# Mutating a minibinder against Clostridium FliT

An arginine stands among hydrophobic side chains in the middle of this site, a long, helical surface bordered by charged residues. The target is the flagellar protein FliT from Clostridium, and the binder is a 64-residue minibinder with two helices. Every structure and binding change here is a computer prediction, and none is measured.

Target sequence: MNELRESLVKFNKLTLKIINNIKEGNIDSIDSLMDDRQEIINLIESIDYSKEEFIEICTELKIIENNNELEKMIKNKKEELRNEIGELKVTRKANSGYNHRNSNGLIFSKKI

Starting binder: MSPPTPVDQIHNSIMDAMYDANEQLAELLVEISIKRNGPPPARVVRRLERVRRRYAARRRRRRR

The two are predicted to dock like this:
Amino acid sequence: MNELRESLVKFNKLTLKIINNIKEGNIDSIDSLMDDRQEIINLIESIDYSKEEFIEICTELKIIENNNELEKMIKNKKEELRNEIGELKVTRKANSGYNHRNSNGLIFSKKI
Amino acid sequence: MSPPTPVDQIHNSIMDAMYDANEQLAELLVEISIKRNGPPPARVVRRLERVRRRYAARRRRRRR
């Protein structure tokens, strides 16, 4: 059994689980998944492996692609938290005539 | 210090990307905790510090 491959398979599964939990708004589950992901990284640092083999396995499992998707989702979520997207939704609801002006009113204040 | 080979560069790029995503995730969890509760639990803050420290150590080892 290849310890490096087993670790990278687990790492990739954790990445995908975190992505799904962010999509579903299930933030509480992410805490332990992140810890598990870090422990896998720590384990990989302790394994004696060929860098060529590492690269081959990461390519096969699409680890880079999935990791990039995770980063994108994290950045988007951070922006949502900082840009107060929820306040814009509340403002649109409070405007009971929720305008038909095809978002011209929406580009109003959050840009302004 | 020897210049890194192309294989070293690719390997290090992948490892750096893995660490960076974990750092950003730890940061996200701090931000969420602040929004929910104000001061984040010390455990969450210490985790971010540990994650940053490991990433910095990795970068330092790479230059050796």

Each round mutates the running best and is compared with it. Mutations are always in the binder, and the residues they touch are always the target's.

## Round 1: D20E/R47W

The binder's D20, in helix 1, lies near the like-charged target E71. R47, in helix 2, forms salt bridges with target D31 and D35 and rests on M34. Is the D20E/R47W variant predicted to lose affinity?

Yes, predicted affinity is lost. W47 lies against M34, D35 and Q38 and hydrogen-bonds to D35, but both salt bridges are gone, while E20 still faces E71. Removing a positive charge from an acidic patch is the likely cost, though the mutations are not separated.

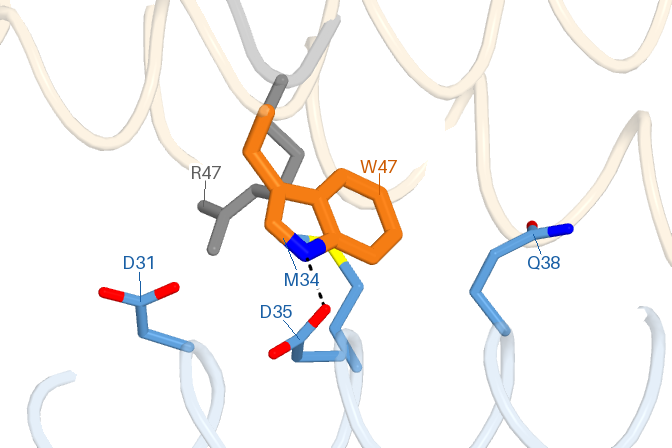
R47W beside target D31, M34, D35 and Q38, with the old side chain gray, the new one orange and target residues blue. Each close-up shows one of several predicted models, with close polar atoms joined by dashes; the discussion ignores those that don't recur across predictions.

## Round 2: H11F/A42P

H11, in binder helix 1, hydrogen-bonds to target Y49 and leans on Y49, K51 and F54. A42, in helix 2, has no lasting contact. Any predicted benefit from H11F/A42P?

No benefit, no harm. F11 keeps the packing without the hydrogen bond, suggesting that the bond is dispensable. P42 stays out of the interface.

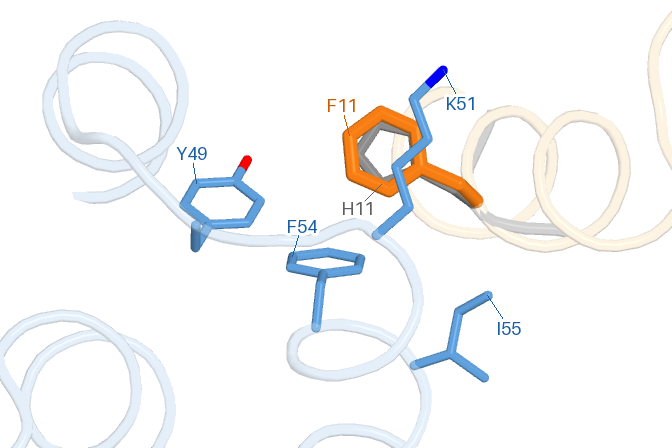
H11F with target Y49, K51, F54 and I55.

## Round 3: A17R/A21S

Midway along binder helix 1, the backbones of A17 and A21 hydrogen-bond to target N67 and E71 respectively, and A21 also nestles against E71. Up, down or flat: where does A17R/A21S take predicted binding?

Flat. R17 adds a hydrogen bond to N68 and a salt bridge to E71, and S21 bonds to R37 and N67. The binder's M18 loses its backbone bond to R37. The new polar contacts may only repay the cost of shedding water.

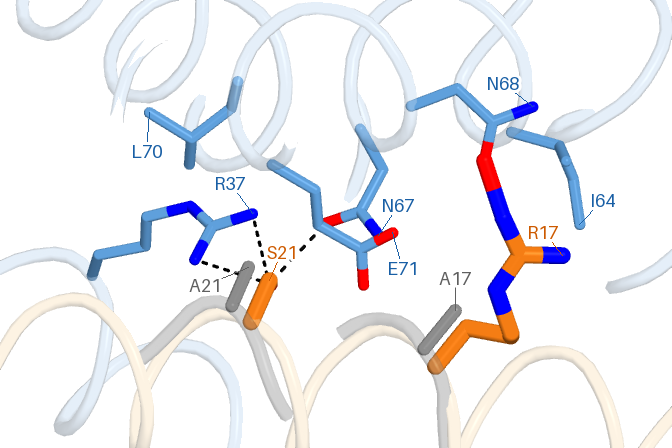
A21S and A17R with target R37, N67, N68 and E71.

## Round 4: I14K/N22Q

In binder helix 1, I14 sits against target F54, C58 and I64, and N22 hydrogen-bonds to R37 and Q38. Does I14K/N22Q improve predicted binding, or is it a liability?

It improves predicted binding and becomes the running best. K14 keeps the old contacts and adds I55, presumably through its long hydrocarbon stem. Q22 retains both hydrogen bonds, adds one to the target's M34 backbone and packs against R37, Q38 and I41. Extra reach may help at either position.

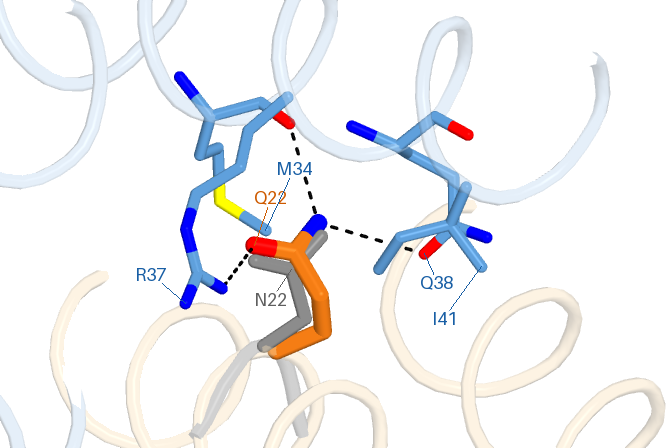
N22Q with target M34, R37, Q38 and I41.

## Round 5: H11F/Q24M

The binder's H11 bonds to target Y49 and touches K51 and F54, while Q24, farther along helix 1, rests on I74. Does H11F/Q24M affect binding in the model?

It doesn't appear to. F11 again preserves the packing, and M24 spreads across E71, I74 and K75. Any gain may be offset elsewhere, as the binder's R36 loses its salt bridge to target D28.

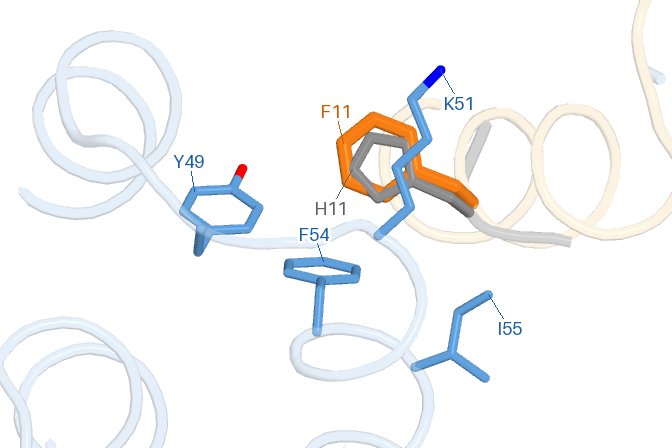
H11F beside target Y49, K51, F54 and I55.

## Round 6: M18L/L29A

In binder helix 1, M18 contacts target F11 and F54, and L29 contacts D31 and M34. Would you expect M18L/L29A to make a better or a worse binder?

Neither; predicted binding stays comparable. L18 keeps F11, trades F54 for N67 and makes a backbone hydrogen bond to R37. A29 only grazes D31, so the leucine's packing there seems to contribute little.

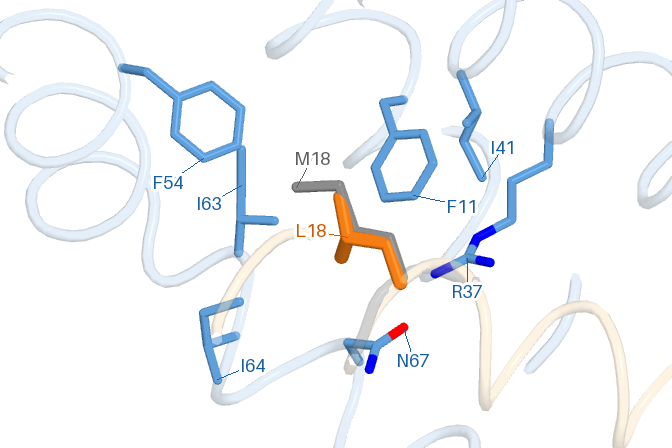
M18L with target F11, R37, F54 and N67.

## Round 7: D8T/I32V

Near opposite ends of binder helix 1, D8 forms a salt bridge with target K51 and I32 touches I27. Does the D8T/I32V variant lose predicted affinity?

No, it is preserved. T8 hardly meets K51, while V32 still reaches I27. A salt bridge at the edge of an interface competes with water, which may explain why this one is expendable.

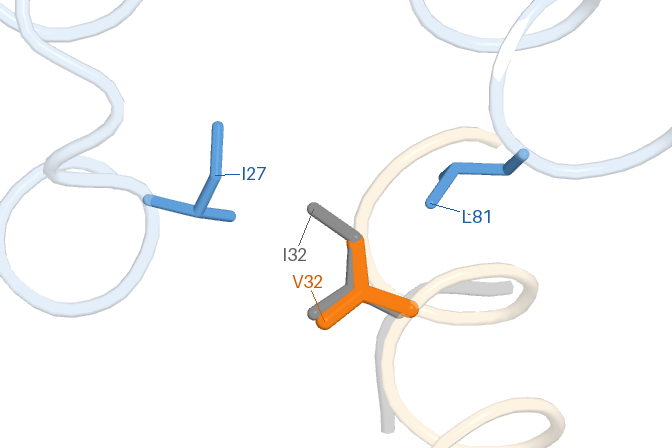
I32V with target I27 and L81.

## Round 8: H11A/K14I

The binder's H11 bonds to target Y49 and lies against K51 and F54. K14 covers F54, I55, C58 and I64. Any predicted benefit from H11A/K14I?

None. The model finds it a liability. A11 loses Y49 but touches K51, F54 and I55. I14 meets the same residues as the lysine, so the contacts cannot say whether restoring isoleucine hurts. On this round alone, either mutation could be responsible.

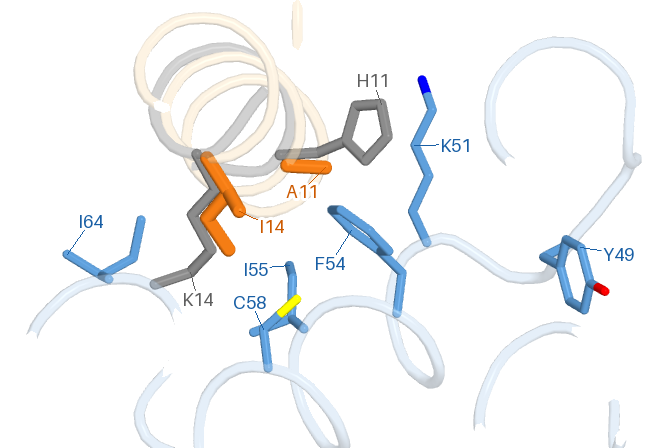
K14I and H11A with target Y49, K51, F54, I55, C58 and I64.

## Round 9: A17V/A26N

The binder's A17 makes a backbone hydrogen bond to target N67, and A26, also in helix 1, just brushes M34. Does A17V/A26N send predicted binding up, send it down or leave it flat?

Down, and sharply. V17 keeps the backbone bond and N26 now presses on M34, so the contacts offer little explanation. Valine and asparagine both favor helices less than alanine does, and N26 puts a polar amide against a methionine. Either effect could contribute.

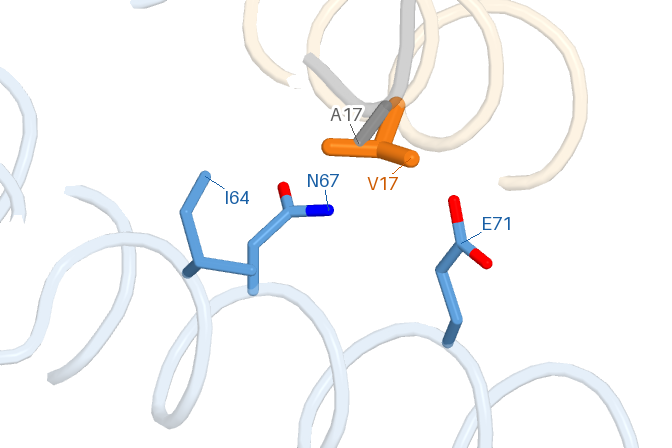
A17V with target I64, N67 and E71.

## Round 10: D20R/E31L

The binder's D20 still sits near the acidic target E71. Its E31, late in helix 1, forms a salt bridge with R82. Is D20R/E31L a predicted improvement or a liability?

It improves predicted binding and becomes the running best. R20 lies along E71 and forms a salt bridge, replacing repulsion with attraction. L31 gives up the bridge to R82 but settles among L81, I85 and the stems of K78 and R82. The binder's I34 also meets I85. Charge matching and hydrophobic packing are both plausible causes.

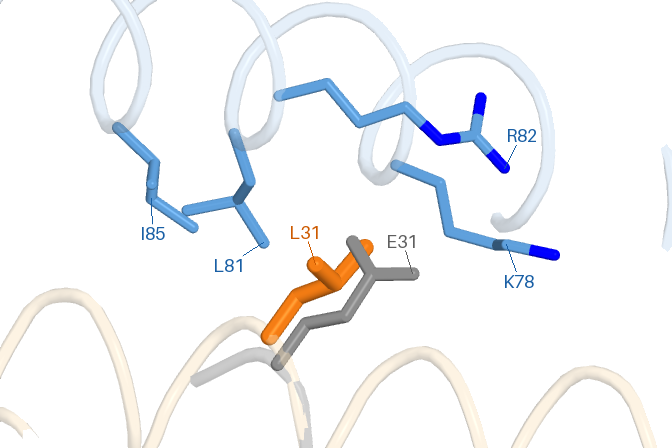
E31L with target K78, L81, R82 and I85.

## Round 11: V7T/K35R

Early in binder helix 1, V7 touches target K51 and E52. At its far end, K35 lies across L81, E84 and I85, with a salt bridge to E84. Does V7T/K35R alter computed binding?

Apparently not. T7, shaped much like valine, keeps the same neighbors. R35 holds the salt bridge and extends to L88. Both mutations seem to preserve the existing roles.

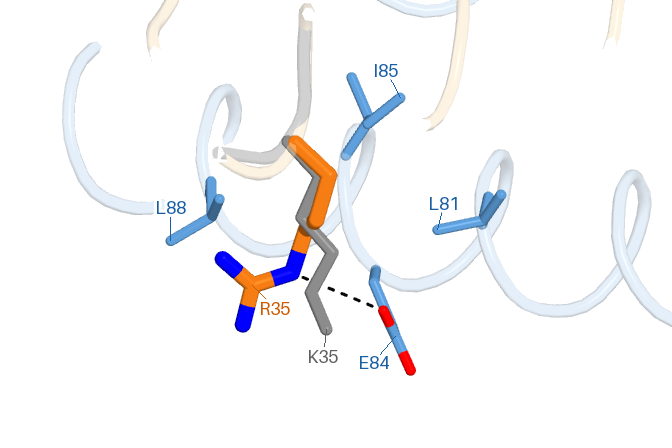
K35R with target L81, E84, I85 and L88.

## Round 12: H11A/Q24A

The binder's H11 contacts target Y49, K51 and F54. Q24 rests on I74 and, in this running best, hydrogen-bonds to K78. Does H11A/Q24A make a better or a worse binder in the model?

Neither; it stays comparable. A11 touches K51, F54 and I55, and A24 keeps I74, but both hydrogen bonds disappear. Tolerance of H11A here suggests that K14I causes the predicted loss in round 8, although the backgrounds differ.

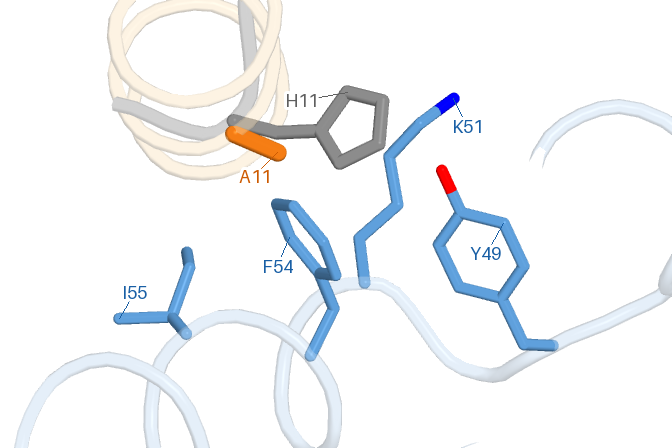
H11A with target Y49, K51, F54 and I55.

## Round 13: H11A/A21S

The binder's H11 bonds to target Y49 beside K51 and F54, and A21 sits against E71. Is the H11A/A21S variant expected to lose affinity?

No, predicted affinity holds. A11 touches only K51 and I55. S21 hydrogen-bonds to R37 and N67 and, through its backbone, to E71, while the binder's Q22 stops packing against R37. As in round 3, serine's extra bonds bring no evident advantage.

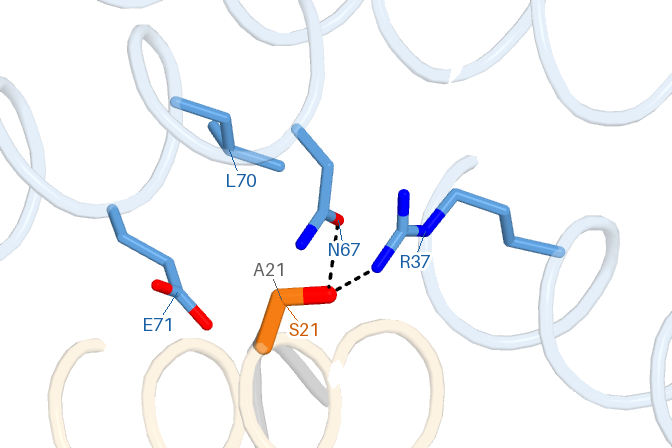
A21S with target R37, N67, L70 and E71.

## Round 14: M18L/K35R

The binder's M18 meets target F11 and F54, and K35 pairs with E84 while covering L81 and I85. Any computed benefit from M18L/K35R?

Neither benefit nor harm. L18 again exchanges F54 for N67 and keeps F11. R35 retains the salt bridge and reaches L88. The kind of side chain seems to matter more here than its exact shape.

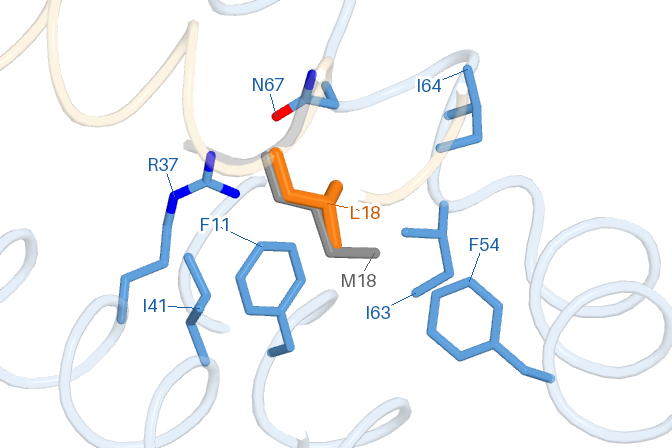
M18L beside target F11, R37, F54 and N67.

## Round 15: Y19L/L25M

In binder helix 1, Y19 lies against target I41 and E45 and hydrogen-bonds to E45. L25 fits among I18, M34 and I74. Up, down or flat: what is the prediction for Y19L/L25M?

Down. L19 keeps only I41. M25 adds I30, R37 and L70, but more contacts need not mean a better fit. Losing the tyrosine's hold on E45 may be the cost, or the flexible methionine may suit the pocket less well.

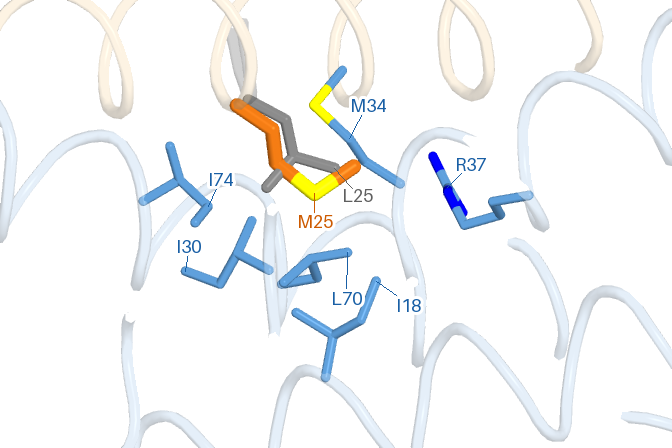
L25M with target I18, I30, M34, R37, L70 and I74.

## Round 16: I34V/K35R

The binder's I34 touches target I85, and the neighboring K35 contacts L81 and I85 and pairs with E84. Does I34V/K35R help or hinder predicted binding?

Neither; it is neutral. V34 keeps I85 and also meets I107, and R35 preserves the salt bridge. A slightly smaller hydrophobic residue appears sufficient at binder position 34.

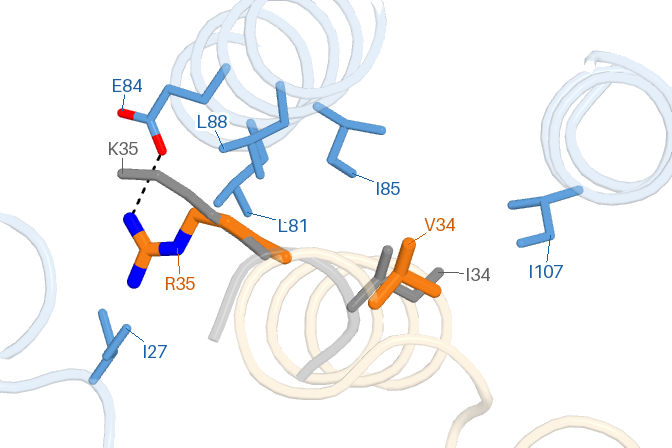
K35R and I34V with target L81, E84, I85, L88 and I107.

## Round 17: L29M/L31I

The binder's L29 now lies against target I30, D31 and M34, and its L31 against K78, L81, R82 and I85. Does L29M/L31I affect modelled binding?

It doesn't seem to. M29 keeps only I30, and I31 loses I85 but retains the rest. Both remain hydrophobic, which may be enough to tolerate these shifts in packing.

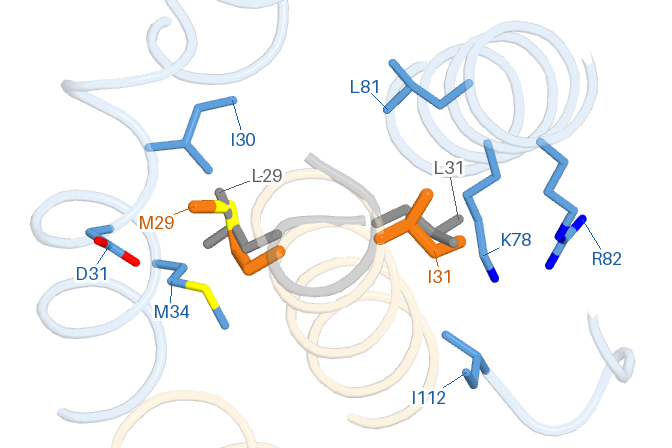
L31I and L29M with target I30, D31, M34, K78, L81 and R82.

## Round 18: A17L/Q24E

The binder's A17 bonds to target N67 through its backbone, while Q24 touches I74 and bonds to K78. Would A17L/Q24E give a better or a worse predicted binder?

Neither; the two are comparable. L17 keeps the backbone bond. E24 gains a salt bridge to K78 but approaches the like-charged E71, and these effects may cancel. Since binder position 17 accepts both leucine and arginine, bulk there is unlikely to explain round 9.

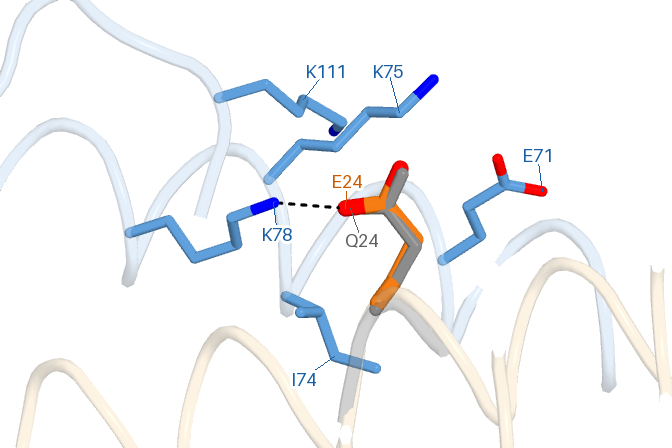
Q24E with target E71, I74, K75 and K78.

## Round 19: Q22L/I34Q

The binder's Q22 hydrogen-bonds to target R37, Q38 and the M34 backbone, and also touches I41. Its I34 rests on I85. Does the Q22L/I34Q variant lose predicted affinity?

Yes, a great deal. L22 sits against M34, R37 and Q38 but makes none of the hydrogen bonds, and Q34 scarcely reaches I85. Covering polar groups without bonding to them is probably costly, though the lost hydrophobic contact may share the blame.

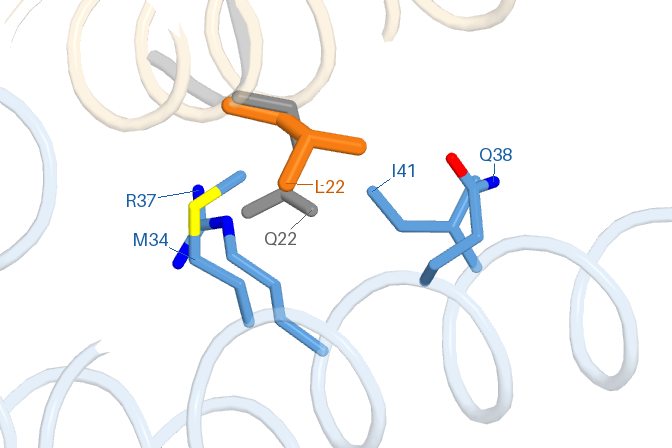
Q22L with target M34, R37, Q38 and I41.

## The resulting design

The best design overall comes from round 10 and carries I14K/D20R/N22Q/E31L. It is predicted to bind far better than the start, with a confidently modelled interface.

Final binder: MSPPTPVDQIHNSKMDAMYRAQEQLAELLVLISIKRNGPPPARVVRRLERVRRRYAARRRRRRR

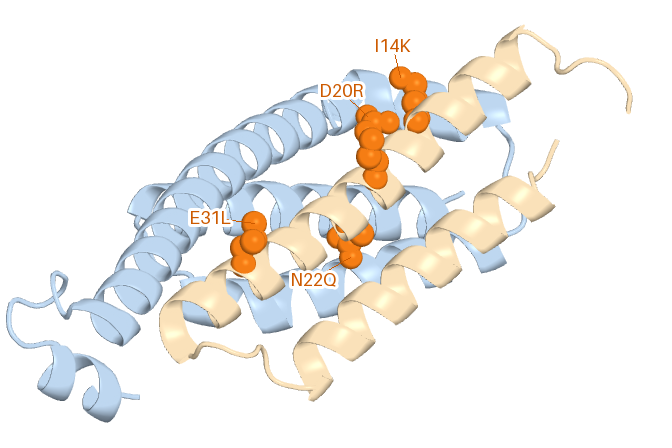
The final complex, with the target pale blue, the binder pale orange and side chains that differ from the start as orange spheres.

## What FliT wants from a binder

The predictions favor a long helix that alternates hydrophobic packing with well-placed polar groups. Because the mutations come in pairs, each single-position preference is an inference.

At the center, they favor glutamine at binder position 22, bonding to target R37, Q38 and the M34 backbone. Binder position 14 appears to prefer a long lysine across the target patch around F54. Binder Y19 and L25 are worth keeping against target E45 and the I18, M34 and I74 pocket. Hydrophobic residues suit binder position 18, beside target F11, and positions 31 and 34, along the helix bearing target L81 and I85.

The target's acidic residues appear to want positive partners: binder R20 for E71, R47 for D31 and D35, and lysine or arginine at position 35 for E84. Binder positions 7, 8, 11, 24 and 29 accept the substitutions tried in at least one pairing.

The predictions argue against an acid at binder position 20 and against removing the charge at 47. The largest predicted losses come from A17V/A26N and Q22L/I34Q, so keep the small, helix-friendly alanines, and avoid swapping polar for hydrophobic character where the binder already matches the target.